# A nanobody against a DUF3037 family protein

The target was a DUF3037 family protein from Actinomycetes, possibly a single domain of it.

Target sequence: MSTLAYQYVVLRAVPRIEREEFVNIAVVLHCKESNYLALRSGPWRERVLALDPAADTGAIARSLEGVAQVCAPPDGHFASEMTTSERFGWLAAPRSVVVQPGPAHGGTTADPVAQLTALCSEYVDVPRDS

Starting nanobody: EVQLVESGGGLVQPGGSLRLSCTASGMLFMPISMGWYRQAPGNQRELAATINFLDSTKYADSVKGRFTISRDKNTVYLQMNSLKPEDTAVYYCHLRAGTDSGRGRDYWGQGTQVTVSS

Co-folded model of the target and the binder:
């Protein structure tokens, strides 16, 4: 079995913060030992619009693009001077915005890439009919 | 080690079409964005089209309506229609992804020549 410890948060679209309703839209996973910090998203636009037809999906997408830049910052980006642990902490901090992190969770894995894929499938993918 | 394999360039008459493809391999991280830049002789390299992990696309004004970018997993495609002589350039595949150093990196293909000429 794997010996690599990891932590993750699920990112939520919260179209109307006062209603406390949300749709899971992505997962961010951090593995300190392998210096792995990455985001994976799934199909969320239809579910968000079903929850709130007036939702600003453009703003949600721009927020996710910003998260991706913190995971893999370009030169000159504010996060480029931070460790992956510091960046995960920044991404996991509670905020009152349209894209919010859920609680941090942890586990162990042999393969952080496969783990992120599995978590995204579990949390973000739409369950099949029935 | 990340490798980008490009294909699809060539010589075409004005009004013709070409399809470029680029396959990325050797990555530990899913690509954040993939795309195509181009460089004509005497010019700076400029963006032609990009697509990100959310399938959001961006095009240079000069190619809007004629070029379509798409992706399938680690392969990015550029469909180039209604080609004009001013589209003549070396087209470079571009990819941005995280690395095991904890930083993002830009990766570039070797370039493929597209020539639009009668």
């Amino acid at each position: 079995m794997s010996t690599l410890a990891y932590q993750y948060v699920v990112l939520r679209a919260v179209p109307r913060i006062e209603r406390e309703e949300f749709v899971n839209i992505a997962v961010v996973l951090h593995c300190k030992e392998s210096n792995y910090l990455a985001l994976r998203s799934g199909p969320w636009r239809e579910r968000v619009l079903a929850l709130d037809p007036a939702a600003d999906t453009g703003a949600i997408a721009r927020s996710l693009e910003g998260v991706a830049q913190v995971c893999a910052p370009p030169d000159g980006h504010f996060a480029s001077e931070m460790t992956t642990s510091e960046r995960f902490g920044w991404l996991a901090a509670p905020r009152s915005v349209v894209v919010q992190p859920g609680p941090a969770h942890g586990g162990t894995t042999a393969d952080p890439v496969a783990q992120l894929t599995a978590l995204c499938s579990e949390y973000v993918d739409v369950p099949r009919d029935s | 080690e990340v490798q980008l394999v490009e294909s699809g360039g060539g010589l075409v008459q004005p009004g013709g079409s070409l399809r470029l493809s680029c396959t990325a391999s050797g990555m530990l991280f899913m690509p954040i964005s993939m795309g195509w830049y181009r460089q004509a002789p005497g010019n700076q390299r400029e963006l032609a089209a990009t697509i990100n992990f959310l399938d959001s696309t961006k095009y240079a004004d000069s190619v809007k309506g004629r070029f379509t970018i798409s992706r399938d997993k680690n392969t990015v495609y550029l469909q180039m229609n209604s080609l004009k002589p001013e589209d003549t350039a070396v087209y470079y595949c571009h990819l941005r992804a995280g690395t095991d150093s904890g930083r993002g990196r830009d990766y570039w293909g070797q370039g493929t020549q597209v020539t639009v000429s009668s």

All structures were predicted, and every effect on binding was a computational judgment of the modelled interface rather than a measurement. Residues are numbered sequentially along each chain, not by an antibody scheme.

The nanobody began with all three binding loops engaged. In CDR1, Phe29 rested on target Tyr36 and Ile32 on target Ala72. In CDR2, Asn52 hydrogen-bonded to target Glu65, while Phe53 and Leu54 covered a largely nonpolar patch around target Leu64. In CDR3, Arg96 engaged the target's Ala72–Pro74 loop, and the backbone of residues 100–102 bonded to target Asn35 and Arg87.

Each design was made from, and compared with, the best one so far, called the parent. Replacements always refer to the nanobody.

## G98A/D100P

In CDR3, Gly98 grazed target Ala72, and the backbone of Asp100 bonded to target Asn35. With alanine and proline in their places, the modelled interaction got weaker. The design could not be placed reliably, and either replacement may have been responsible.

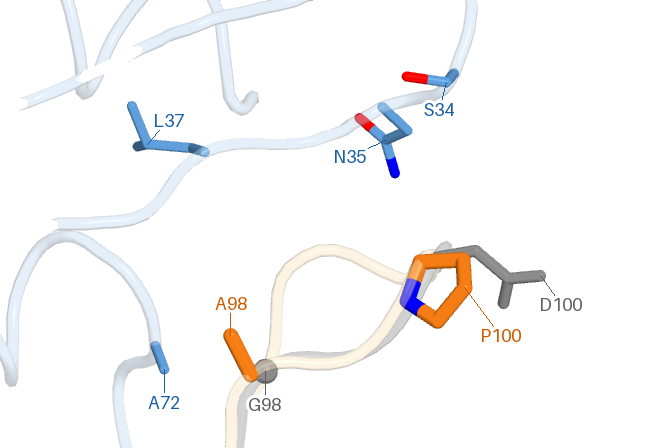
G98A/D100P near target Ser34, Asn35 and Ala72, with old side chains gray, new ones orange and target residues blue. In every panel, a dashed line is a polar contact in that particular model; the description keeps to bonds found in a majority of the models.

## S101Y

Ser101 in CDR3 also reached target Asn35 through its backbone. Tyrosine weakened the modelled interaction. Its position was uncertain, but a large ring may be hard to accommodate where the main chain runs so close to the target.

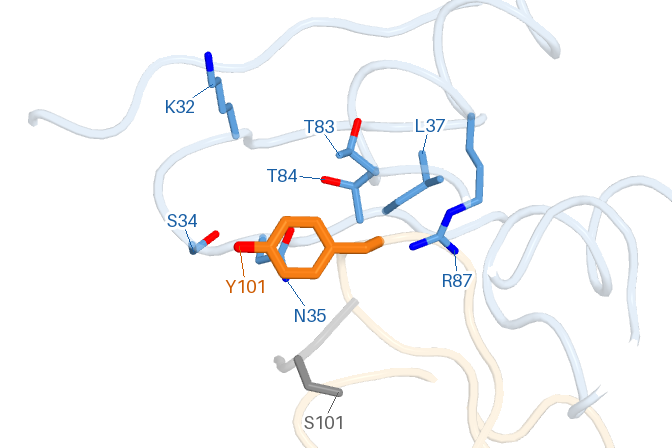
S101Y laid onto the parent's pose, near target Asn35, Thr84 and Arg87.

## F29M/I32M

Methionine replaced both Phe29, which lay on target Tyr36, and Ile32, which lay on target Ala72. The modelled interaction became weaker, with no dependable binding arrangement. Flexible chains may have been poor substitutes for a ring and a branched side chain, though their effects could not be separated.

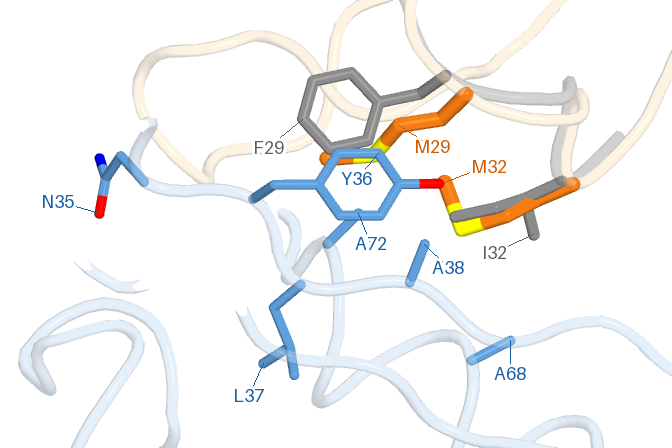
F29M/I32M near target Tyr36, Ala68 and Ala72.

## L54H/G104F

Leu54 in CDR2 sat against the target's helical Ala61 and Leu64, while Gly104 in CDR3 skimmed target Ala72 and Pro73. This pair left the modelled interaction much weaker and the pose unresolved. Polar histidine on a nonpolar patch and bulk in place of glycine were both plausible causes.

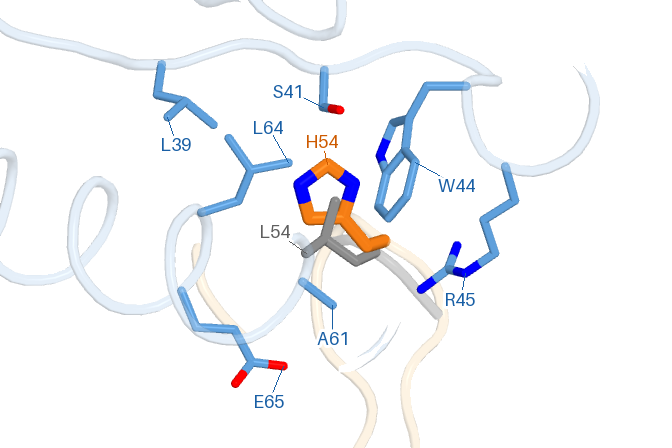
L54H laid onto the parent's pose, near target Ala61, Leu64 and Glu65.

## G104D

Here Gly104, at the edge of target Ala72 and Pro73, was replaced alone. The modelled interaction weakened sharply. No trustworthy pose emerged, but with phenylalanine also part of a weaker design, CDR3 may have needed glycine's small size or backbone freedom here.

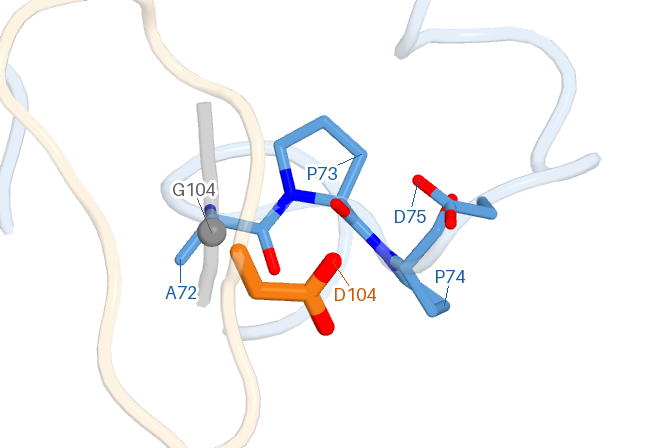
G104D laid onto the parent's pose, beside target Ala72 to Asp75.

## N52H

The CDR2 residue Asn52 hydrogen-bonded to target Glu65. Histidine made the modelled interaction much weaker and the placement unreliable. Although histidine can donate a hydrogen bond, its larger ring probably could not reproduce the amide's geometry.

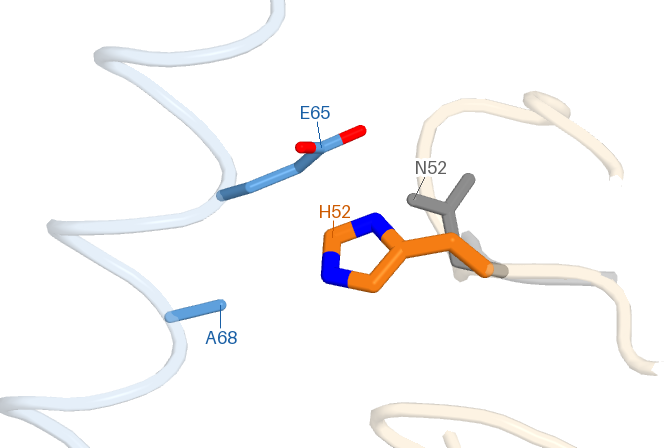
N52H laid onto the parent's pose, near target Glu65 and Ala68.

## I32P

Ile32 supplied a nonpolar contact with target Ala72. Changing it to proline brought a large weakening of the modelled interaction. The pose was undetermined; proline may have distorted the end of CDR1 as well as removing isoleucine's branched surface.

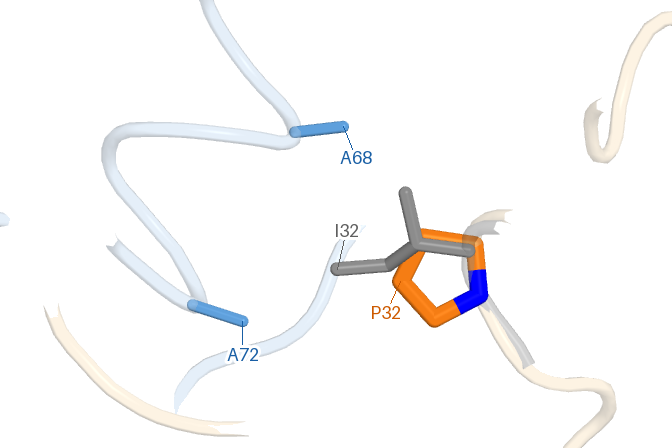
I32P laid onto the parent's pose, near target Ala68 and Ala72.

## L28A/S56G

Leu28 in CDR1 brushed target Tyr36 and Val113, and Ser56 in CDR2 brushed target Glu65. Trimming both gave a weaker modelled interaction and no settled pose. Such marginal contacts did not explain the loss.

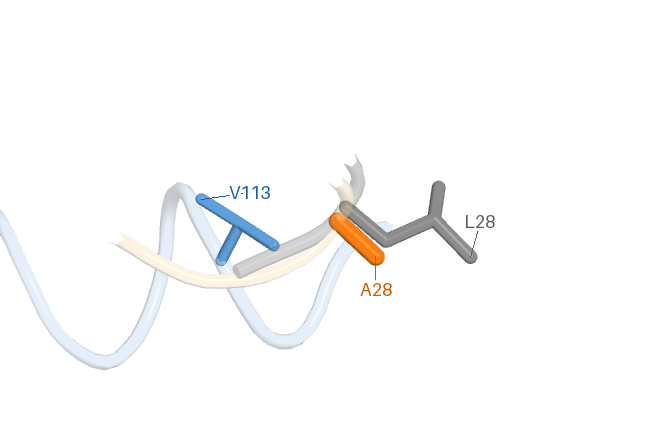
L28A laid onto the parent's pose, near target Val113.

## S101P

Proline replaced Ser101, whose backbone bonded to target Asn35. The modelled interaction was weaker, and new contacts could not be assigned. Proline restricts the main chain and has no amide hydrogen, so it may have disturbed this close approach.

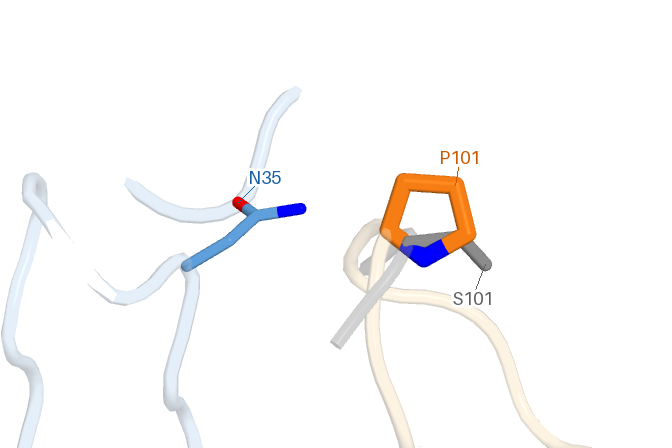
S101P beside target Asn35.

## F29Y

This replacement added a hydroxyl to Phe29, the ring resting on target Tyr36. The modelled interaction weakened. Without a reliable pose the cause was unclear, though the site may have lacked room or a partner for a polar tip.

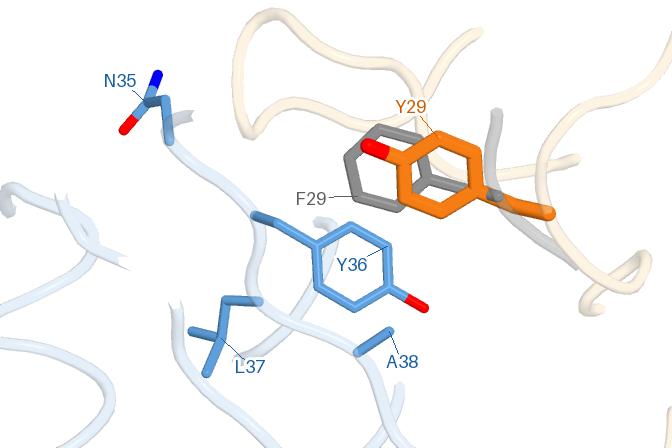
F29Y near target Asn35 to Ala38.

## G102Y

Gly102 in CDR3 offered its backbone to target Arg87. With tyrosine there, the modelled interaction got weaker and the nanobody's position was uncertain. A side chain may have crowded the turn or disfavored a conformation open to glycine.

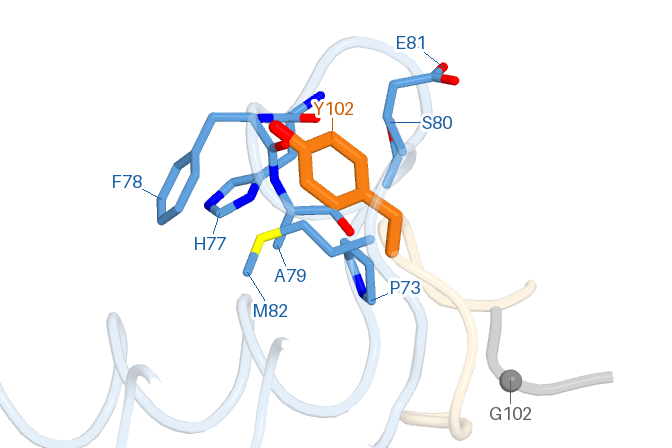
G102Y laid onto the parent's pose, near target Pro73, Phe78 and Ser80.

## D100F

Asp100, which held target Asn35 only through its backbone, became phenylalanine. The modelled interaction grew much stronger, and this design became the parent.

Phe100 kept the backbone bond and laid its ring against target Ser34 and Tyr36. Elsewhere, nanobody Phe53 gained contact with target Glu65. The ring probably buried surface that the short, charged aspartate had left unused.

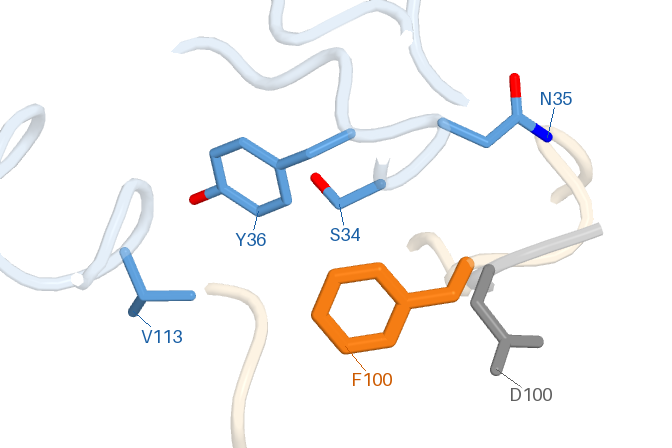
D100F near target Ser34, Asn35, Tyr36 and Val113.

## F100S

Serine replaced Phe100, whose ring covered target Ser34 and Tyr36. The modelled interaction became much weaker. Ser100 retained the bond to target Asn35 but lost the side-chain contacts, suggesting that phenylalanine's advantage lay in its nonpolar bulk rather than simply in removing a charge.

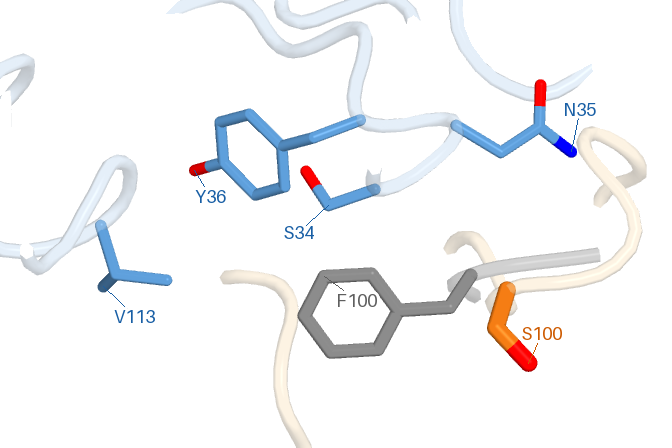
F100S near target Ser34, Asn35 and Tyr36.

## L28R/F100N

Leu28 had no consistent target contact in this parent, whereas Phe100 lay on target Ser34 and Tyr36. Arginine and asparagine together greatly weakened the modelled interaction.

Arg28 hydrogen-bonded to target Ser34 and leaned on target Tyr36, while Asn100 kept only the backbone bond to target Asn35. Nanobody Phe53 lost its contact with target Glu65. Given the serine result, the missing ring was the likely cause, and arginine's new contacts apparently did not compensate.

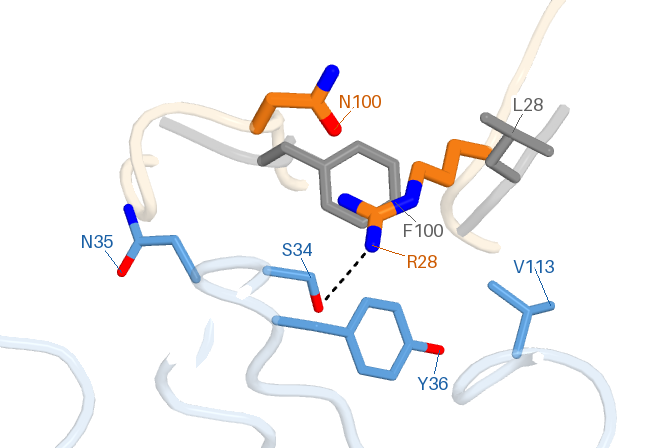
L28R/F100N near target Ser34, Tyr36 and Val113.

## F29V/G102E

Phe29 now only grazed target Tyr36, and the Gly102 backbone still bonded to target Arg87. A much weaker modelled interaction followed their replacement, with no credible pose. Glutamate might have been expected to pair with the arginine, but both positions had already resisted change, and either could have accounted for the loss.

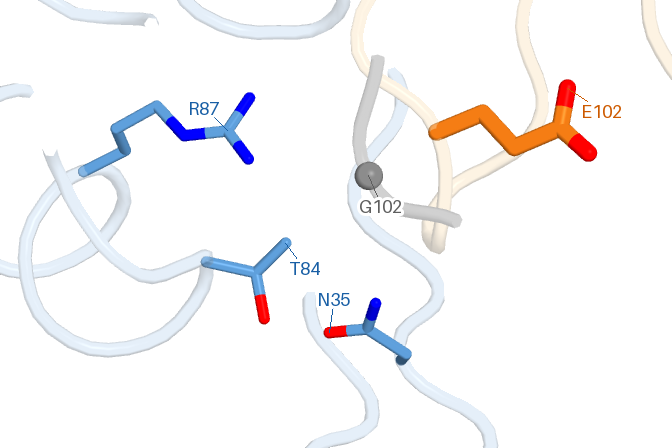
G102E laid onto the parent's pose, near target Asn35, Thr84 and Arg87.

## S56I/G98P

Ser56 lightly touched target Glu65, as Gly98 did target Ala72. With isoleucine and proline, the modelled interaction got stronger, and both were carried into the new parent alongside Phe100.

Ile56 only skimmed target Arg45, Ala61 and Glu65, but Pro98 nestled against target Ala38 and Ala72. Phe100 extended to target Pro112 and Val113 while giving up its bond to target Asn35, whose backbone now paired with that of Gly102. The contacts of Phe53 with target Glu65 and of Arg96 with target Pro74 disappeared.

Proline may have filled a small nonpolar gap and stiffened CDR3, although neither replacement was tested alone. The earlier Ala98 had come with Pro100, so it had not shown that glycine was required.

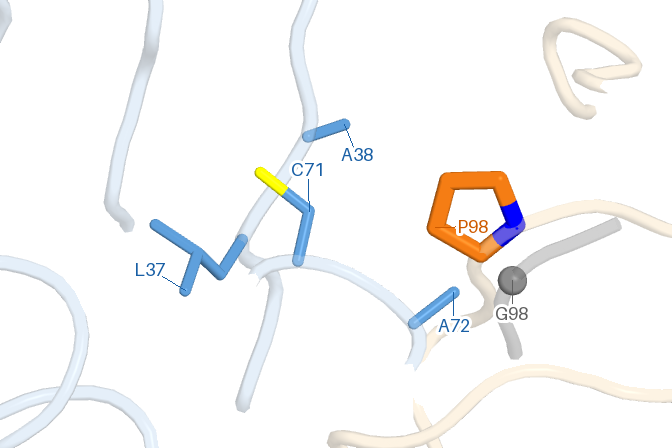
G98P near target Leu37, Ala38, Cys71 and Ala72.

## L54R

Leu54 rested on target Ala61 and Leu64, with its backbone bonded to target Arg45. Arginine weakened the modelled interaction greatly, leaving the pose in doubt. Like histidine, it probably suited the nonpolar patch poorly, and its charge may also have been unwelcome near Arg45.

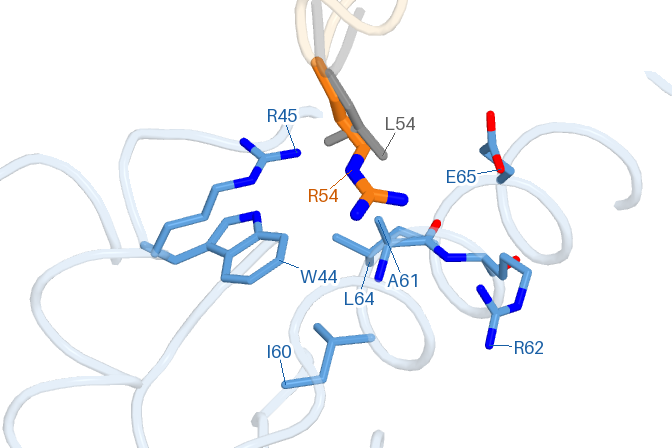
L54R laid onto the parent's pose, near target Arg45, Ala61 and Leu64.

## L28F/S101P

Leu28 just reached target Val113, and the Ser101 backbone remained bonded to target Asn35. This design's modelled interaction was much weaker, and it could not be positioned with confidence. Proline had already been unfavorable alone and probably contributed again; the effect of Phe28 remained unknown.

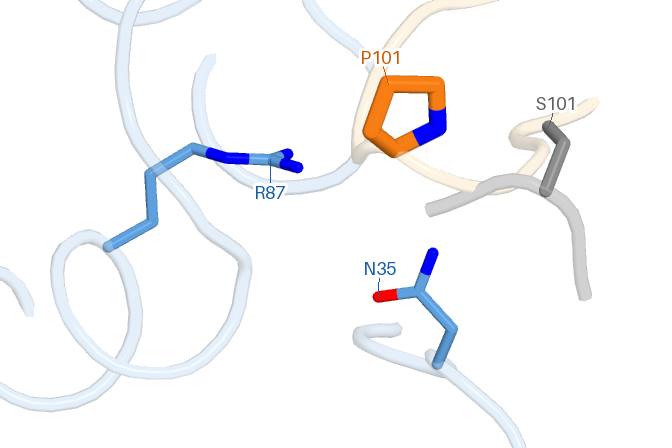
S101P laid onto the parent's pose, near target Asn35 and Arg87.

## The final design

The best design carried S56I/G98P/D100F. Its modelled interaction was much stronger than the starting one, and its interface was predicted with confidence.

Final nanobody: EVQLVESGGGLVQPGGSLRLSCTASGMLFMPISMGWYRQAPGNQRELAATINFLDITKYADSVKGRFTISRDKNTVYLQMNSLKPEDTAVYYCHLRAPTFSGRGRDYWGQGTQVTVSS

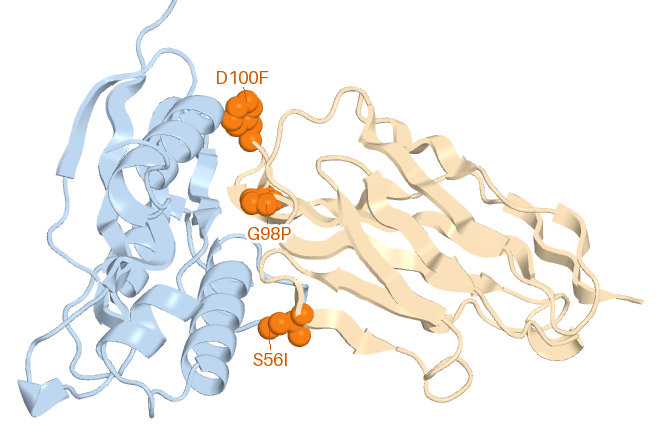
The final complex, with the target pale blue, the nanobody pale orange and side chains that differ from the start as orange spheres.

## What this target wants from a binder

The predictions favored nonpolar side chains over the target's exposed strand and helix surfaces. The clearest case was an aromatic ring at nanobody position 100, covering target Ser34, Tyr36, Pro112 and Val113, with Phe29 also on Tyr36. Compact Pro98, favored together with Ile56, fitted against target Ala38 and Ala72. In CDR2, Phe53 lay across target Leu39, Ser41, Leu64 and Ala68, and Leu54 covered target Ala61 and Leu64.

Polar contacts completed the modelled interface: Asn52 to target Glu65, Arg96 to the backbone of target Ala72 and Pro73, and the main chain of Ser101 and Gly102 to target Asn35 and Arg87. Arg103 formed a salt bridge with target Asp75, and Met30 rested on target Arg40, though neither was varied.

The predictions favored keeping Phe29, Ile32, Asn52, small Ser101 and the glycines at 102 and 104. They argued against short polar residues at 100, a charged residue at 54, proline at 32 or 101, and bulky rings at 101 or 102.